# A nanobody against an SCP2 sterol-binding domain

Our starting design is a nanobody set against an SCP2 sterol-binding domain-containing protein from Bacillaceae.

Target: MFIVTECMELSLFLNEFNNRFVQNSHLNLLLPNQAIIVNFESNKEKVQVVLTARGLELSNRQQSPADISLGAEPQQFYELLSGKEKLQKLISRQSIICQGKFRYILLLESLFALNIKGEGEEKNA

Starting nanobody: EVQLVESGGGLVQAGESLRLSCAASGSTSNLKGPGWYRQPPGKQREGVAAIISEGINDYAESVKGRFAISKANAKNTVYLQMNSLRPEDTAVYYCKVSRGMRFYWGQGTQVTVSS

Structure prediction before any mutation:
Amino acid sequence: MFIVTECMELSLFLNEFNNRFVQNSHLNLLLPNQAIIVNFESNKEKVQVVLTARGLELSNRQQSPADISLGAEPQQFYELLSGKEKLQKLISRQSIICQGKFRYILLLESLFALNIKGEGEEKNA
Amino acid sequence: EVQLVESGGGLVQAGESLRLSCAASGSTSNLKGPGWYRQPPGKQREGVAAIISEGINDYAESVKGRFAISKANAKNTVYLQMNSLRPEDTAVYYCKVSRGMRFYWGQGTQVTVSS
């Protein structure tokens, strides 16, 4: 029996994002030397990500206090992590909750905007 | 932990007005981002109006000038004043707020506008 899952899963979106990140190693210039702890929360799952220049480490357990937390429904996380929509637009439309220091919000916005499918071009606001 | 109850929907004629209310109960401290959304028959849920910050509201282009969102903080209630209603405004209307990292939705109220 083969099960085709068409459910939107946050961990799947994050793994695909990570695959693009490691293939675009020049993006590590956006990251500080220290690891950044990011929480992603939806109604279905909660994932903590340790973000470093080497990539993302995903965990389903909350092991460390987060530097920044994002809350959204899975569809909006898909749009964000696939590069279909910008973080600032999702925040302005109240489609994503974002808590953390402003410098981390700006860093994540840059990372999400540059780690998209295809060639890296800065998207218009 | 946050419960939203919409009211004020119903059947009206084109050109008439309705006022929707959304009352929040439960853990109502620090509610943020109140907004109204609608799902027309056979279509996806779409945004209608939202309070972005104090004095700044956002509206779907199709409702600008006809709908007005407001809130009464003392009553934990968000309102949607809908004027000059059209058959295209027929939908189930939902309110949404956030608290912490989660969104909370009401069960919806039906608005039907006949020609």

We number each chain sequentially, without an antibody scheme. Every structure and change in binding here is computed, and none is measured.

The binder's CDR3 lies across the target's strands. M101 reaches target E41, S69, L70, G71, I97 and Q99, while S98 rests against I97 and F103 covers Q94 through I97. Target Q94, in a loop, meets binder I52 and forms hydrogen bonds with I51 and K96. In the binder's framework, W105 hydrogen-bonds to target E73.

## Around the target's Q94 loop

We begin with S29->V and G33->Y in CDR1, and I52->K in CDR2. S29 has no lasting contact, G33 grazes target Q94, and I52 leans on it. The design ranks better and becomes the running best. Y33 lies against target Q94 and I97, plausibly filling space that glycine leaves empty. V29 stays clear, K52 brushes target S92 and Q94, and binder R102 gains contact with target N43. We cannot divide the credit among the three.

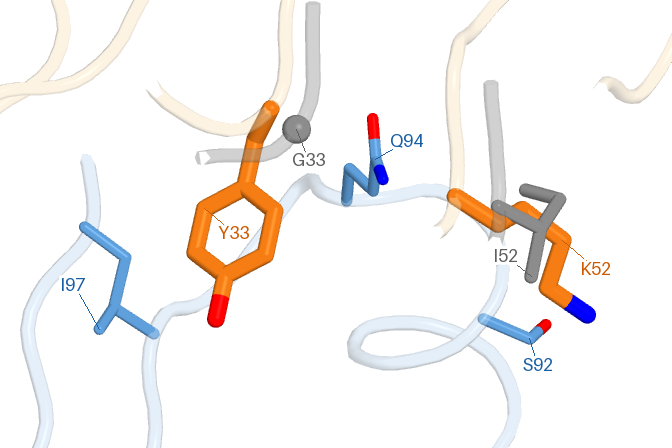
I52->K and G33->Y near target S92, Q94 and I97, with old side chains gray, new ones orange and target residues blue. In every panel, a dashed line is a polar contact in that particular model; only those that persist from model to model count as bonds in the text.

Next come K52->V and R102->H. The lysine's contacts are light, while R102, in CDR3, touches target N43 and forms a salt bridge with E41. This pair ranks far worse. V52 keeps the light contacts, but H102 only skims the target, and binder F103 loses contact with target A72. The missing salt bridge is a likely cause, since histidine is shorter and mostly uncharged.

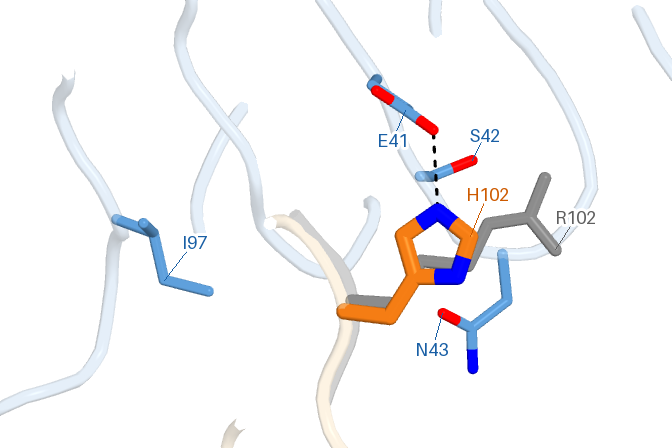
R102->H beside target E41, S42, N43 and I97.

Now take K96->R and R99->Q in CDR3. K96 hydrogen-bonds to the backbone of target Q94, and R99 has no regular partner. Together they are predicted to boost binding, and we carry both forward. R96 keeps the bond and Q99 stays off the target, while binder Y33 loses contact with I97 and F103 with Q94. These contacts do not explain the gain.

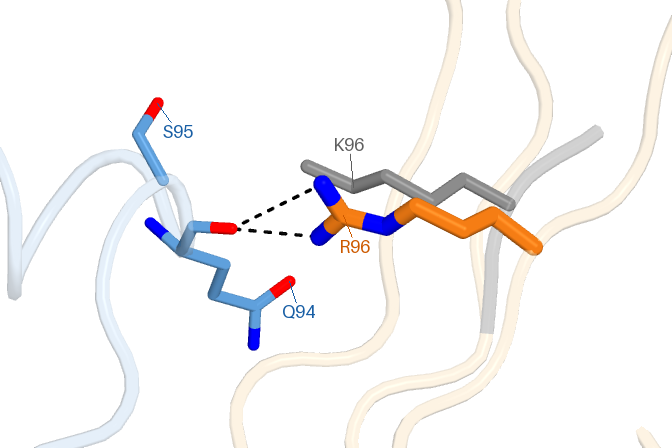
K96->R beside target Q94 and S95.

## CDR3 and CDR2 along the loop and strand

Binder F103 now lies over target S95, I96 and I97. With F103->M, the design ranks worse. Methionine keeps S95 and I97, and its backbone hydrogen-bonds to target N43, but I96 drops out. A flexible chain may cover this patch less well than a flat ring.

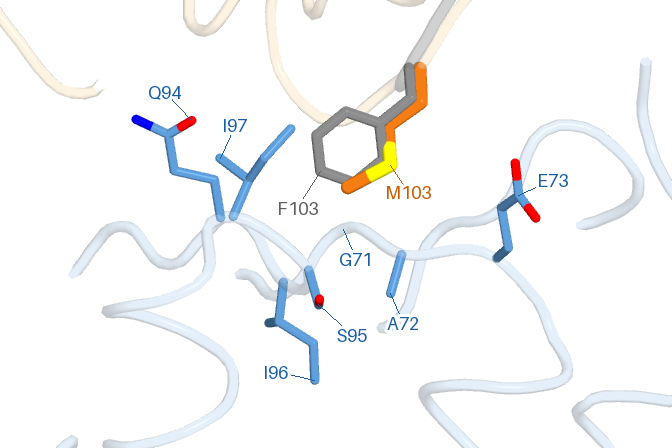
F103->M among target G71 to E73 and Q94 to I97.

In CDR2, A50->F enlarges a residue that just reaches target Q94. The ranking stays about level, so we keep alanine. The ring only grazes target R93 and Q94, and a hydrogen bond that binder K52 now makes to the backbone of target S92 is lost. The extra bulk apparently finds little to hold.

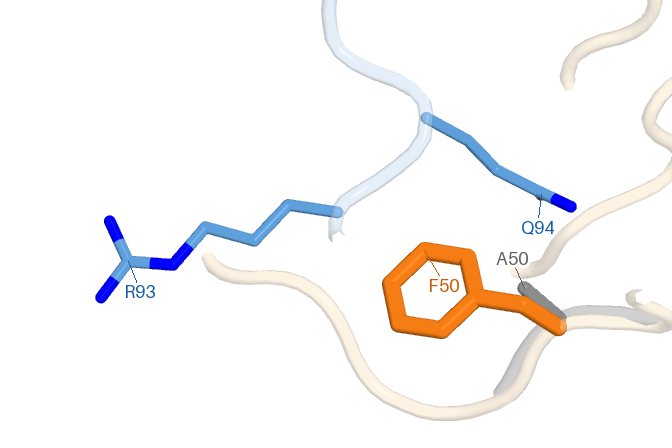
A50->F near target R93 and Q94.

The next design combines I51->L, R96->N and G100->N. I51 and R96 both hydrogen-bond to target Q94, and G100 brushes I97. It ranks far worse, and the model cannot place the binder reliably. Asparagine may be too short to replace R96, though any of the three could be responsible.

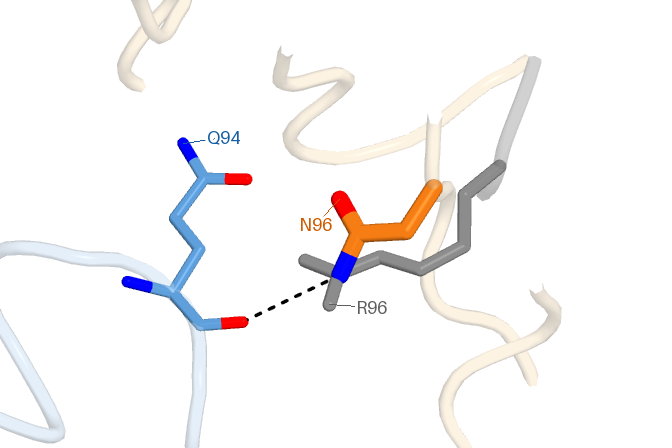
R96->N beside target Q94.

R96->W alone changes the side chain bonded to the Q94 backbone. Predicted binding diminishes sharply, again with no dependable placement. This suggests the site needs a long, flexible, positively charged donor, which tryptophan is not.

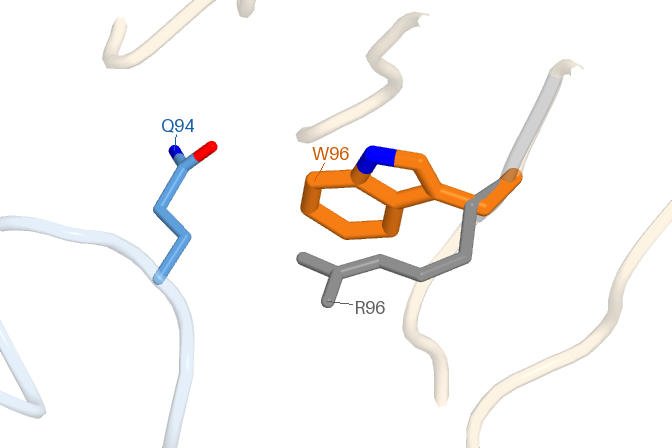
R96->W near target Q94, overlaid on the earlier design's pose.

Then we have R96->L, S98->L and M101->W, replacing the Q94 bond donor, a neighbor of target I97, and the methionine that spans the strands. The result ranks far worse, and its binding geometry is uncertain. Leucine at 96 cannot make the side-chain bond, and the other two may crowd the strands, but we cannot separate these effects.

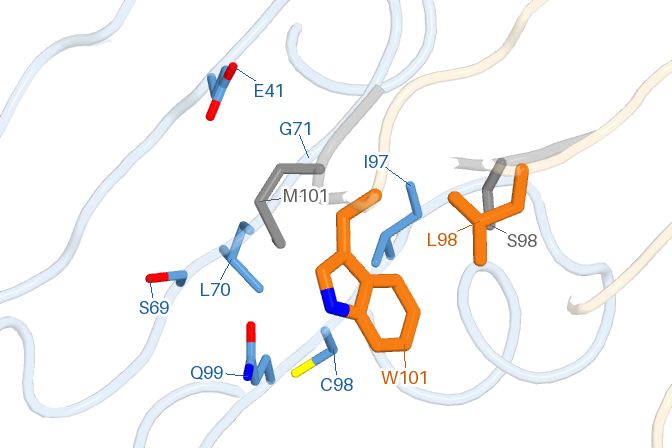
M101->W and S98->L near target E41, S69 to G71 and I97 to Q99, overlaid on the earlier design's pose.

F103->Y adds a hydroxyl to the ring over target S95, I96 and I97. This is predicted to diminish binding. Tyrosine gains a hydrogen bond to the Q94 backbone and keeps S95 and I97, yet loses I96, as methionine does. Close fit seems to matter more here than an added bond.

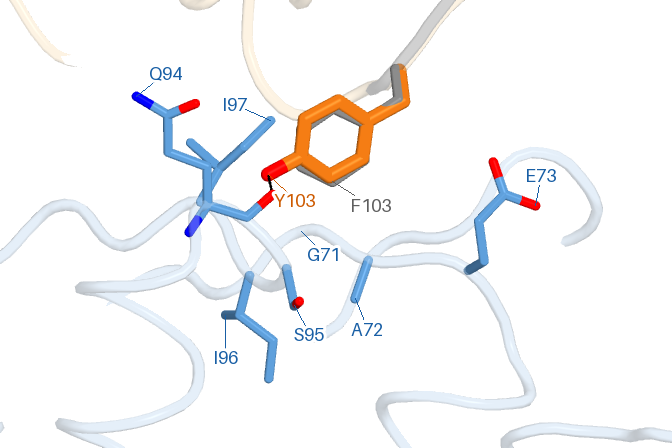
F103->Y among target G71 to E73 and Q94 to I97.

V29->S, K52->I and R96->K restore three starting residues. V29 is away from the target, while K52 and R96 bond to the backbones of target S92 and Q94. The design ranks far worse. S29 makes no contact and K96 keeps its bond, but I52 trades the S92 bond for contact with Q94, and binder I51 loses its bond to Q94. Those two lost bonds may explain the drop. Y33 and Q99 alone evidently do not sustain the earlier gains.

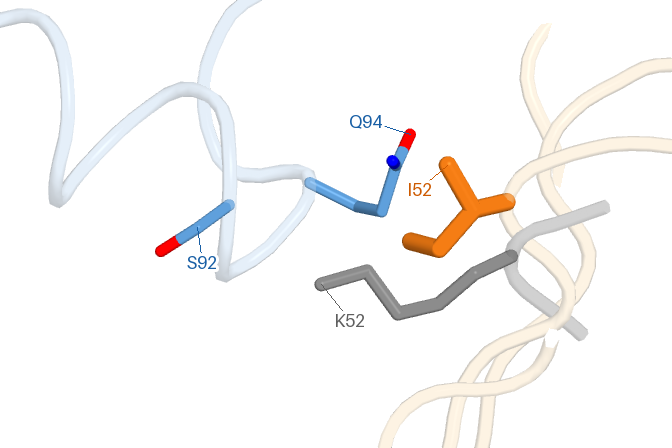
K52->I beside target S92 and Q94.

In CDR2 we try I51->T and D58->F. I51 bonds to target Q94 through its own backbone, and D58 grazes S92. The ranking is essentially unchanged, and the running best stands. T51 keeps the bond, as a backbone interaction allows. F58 finds no stable contact, and binder K52 loses its S92 bond.

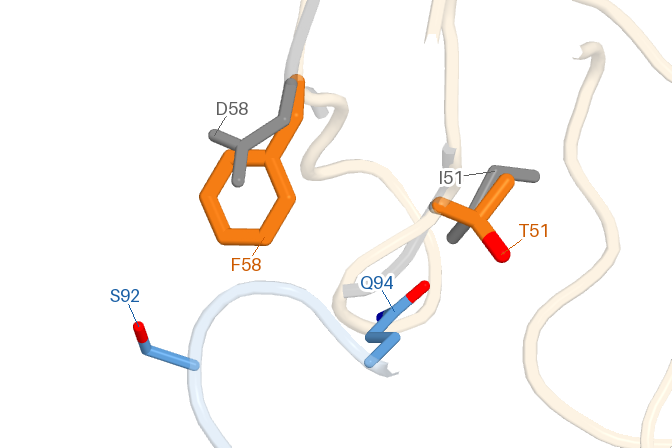
I51->T and D58->F near target S92 and Q94.

## The binder's rings over Q94 to I97

Consider Y33->R, G100->M and F103->V. Y33 rests on target Q94, G100 skims I97, and F103 covers S95 to I97. This design ranks far worse, with no trustworthy arrangement of the complex. Removing two aromatic surfaces may be the reason, though methionine at 100 could also interfere.

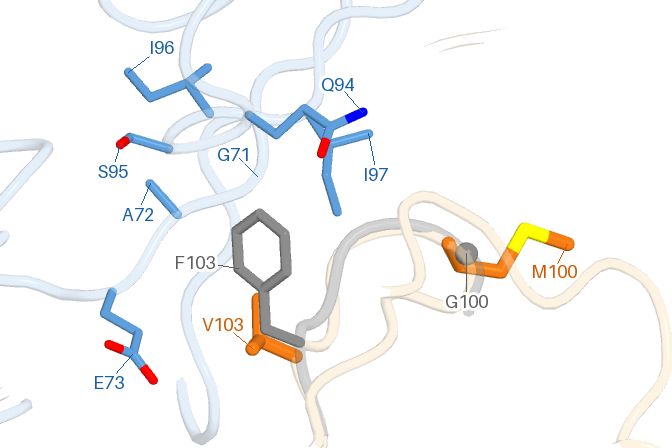
F103->V and G100->M near target G71 to E73 and Q94 to I97, overlaid on the earlier design's pose.

F103->I puts a branched hydrocarbon in place of the ring on that same patch. It is predicted to diminish binding greatly, and the model settles on no clear placement. Hydrophobicity alone seems insufficient, perhaps because isoleucine lacks the ring's reach and flat face.

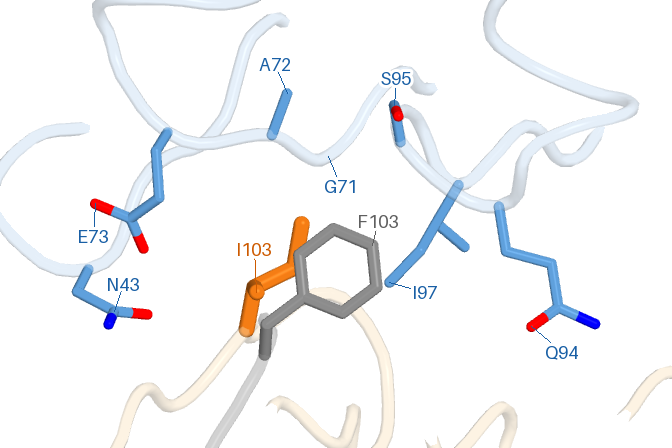
F103->I near target N43, G71 to E73, Q94, S95 and I97.

Y33->G and F103->E replace the rings on target Q94 and on S95 to I97. The pair ranks far worse, leaving the binder's position in doubt. Glycine probably opens a gap, and glutamate would bring a charge against the target's isoleucines.

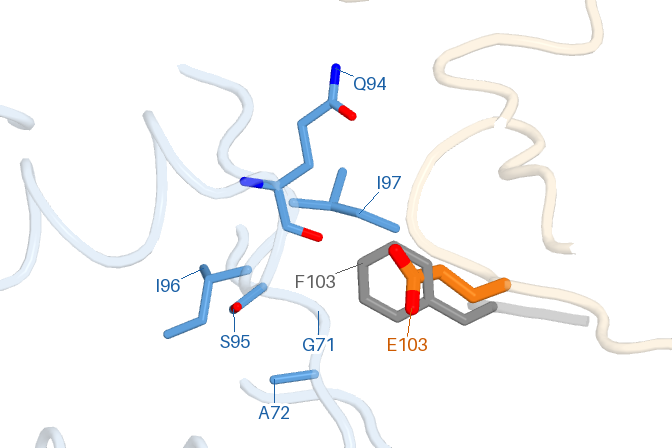
F103->E near target G71, A72 and Q94 to I97, overlaid on the earlier design's pose.

D58->G and F103->W alter a light contact with target S92 and the ring over S95 to I97. Here the design ranks worse. G58 is out of contact, and W103 meets target Q94 and I97 but loses S95 and I96. The larger ring may fit poorly, although the glycine could contribute.

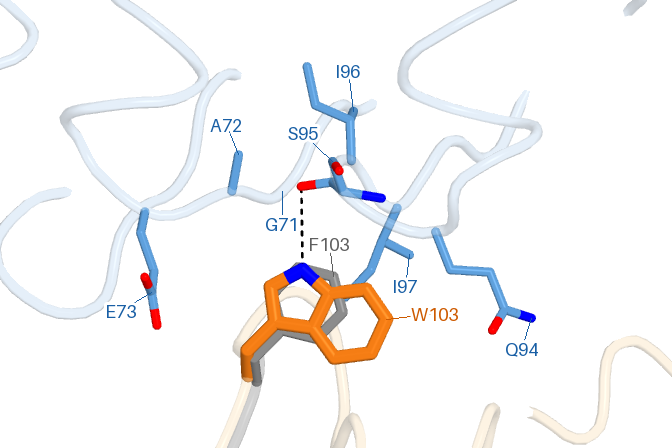
F103->W among target G71 to E73 and Q94 to I97.

## Beside target I97 and S92

S98->A removes a hydroxyl from a CDR3 residue lying against target I97. The substitution is predicted to boost binding and joins the running best. Alanine keeps the contact, and binder K52 now also rests on target Q94. A methyl group likely suits isoleucine's nonpolar surface better than a hydroxyl does.

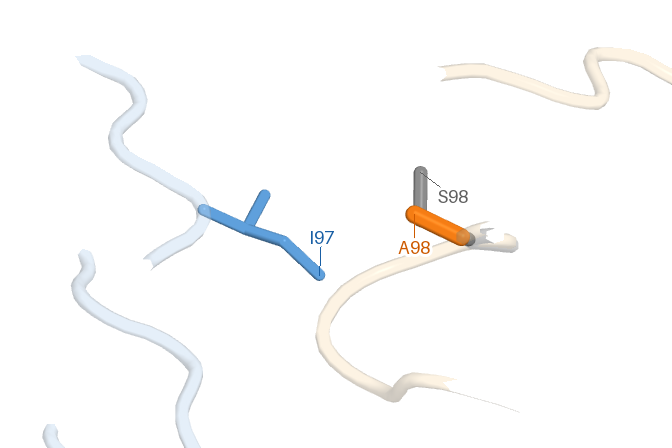
S98->A beside target I97.

K52->S shortens the residue that bonds to the backbone of target S92 and lies along Q94. It ranks worse. Serine only grazes Q94 and loses the bond, so lysine's combination of reach and a donor tip appears useful.

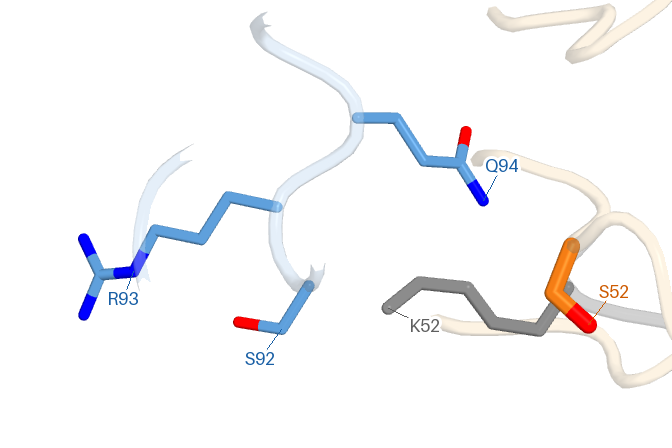
K52->S near target S92, R93 and Q94.

## The whole interface

The best design overall carries S29->V, G33->Y, I52->K, K96->R, S98->A and R99->Q. It ranks far better than the start, and its interface is predicted with confidence.

Final nanobody: EVQLVESGGGLVQAGESLRLSCAASGSTVNLKYPGWYRQPPGKQREGVAAIKSEGINDYAESVKGRFAISKANAKNTVYLQMNSLRPEDTAVYYCRVAQGMRFYWGQGTQVTVSS

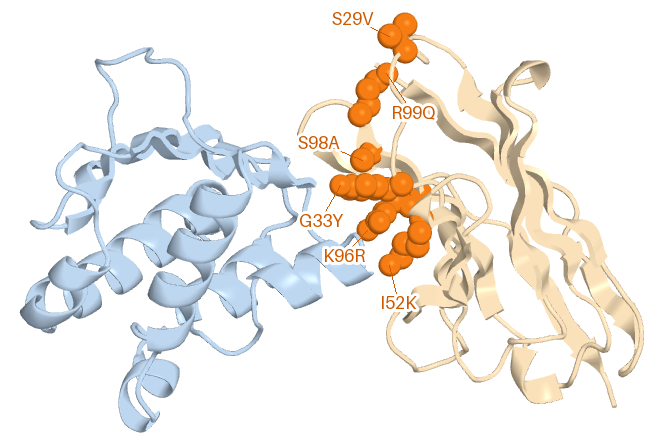
The final complex, with the target pale blue, the binder pale orange and side chains that differ from the start as orange spheres.

So what does this target want? The predictions favor long, positive donors for its backbone at S92 and Q94, supplied by binder K52 and R96, with Y33 and the backbone of position 51 also holding Q94. Around target I97 they favor closely fitted nonpolar groups: a small alanine at 98, phenylalanine at 103, and the retained M101 across the strands. Binder R102 pairs with target E41, and W105, never varied, bonds to E73.

The predictions argue against replacing F103, even with another aromatic, against shortening K52, and against uncharged residues at 96. Added bulk at binder positions 50 and 58 brings no predicted gain in the designs tried.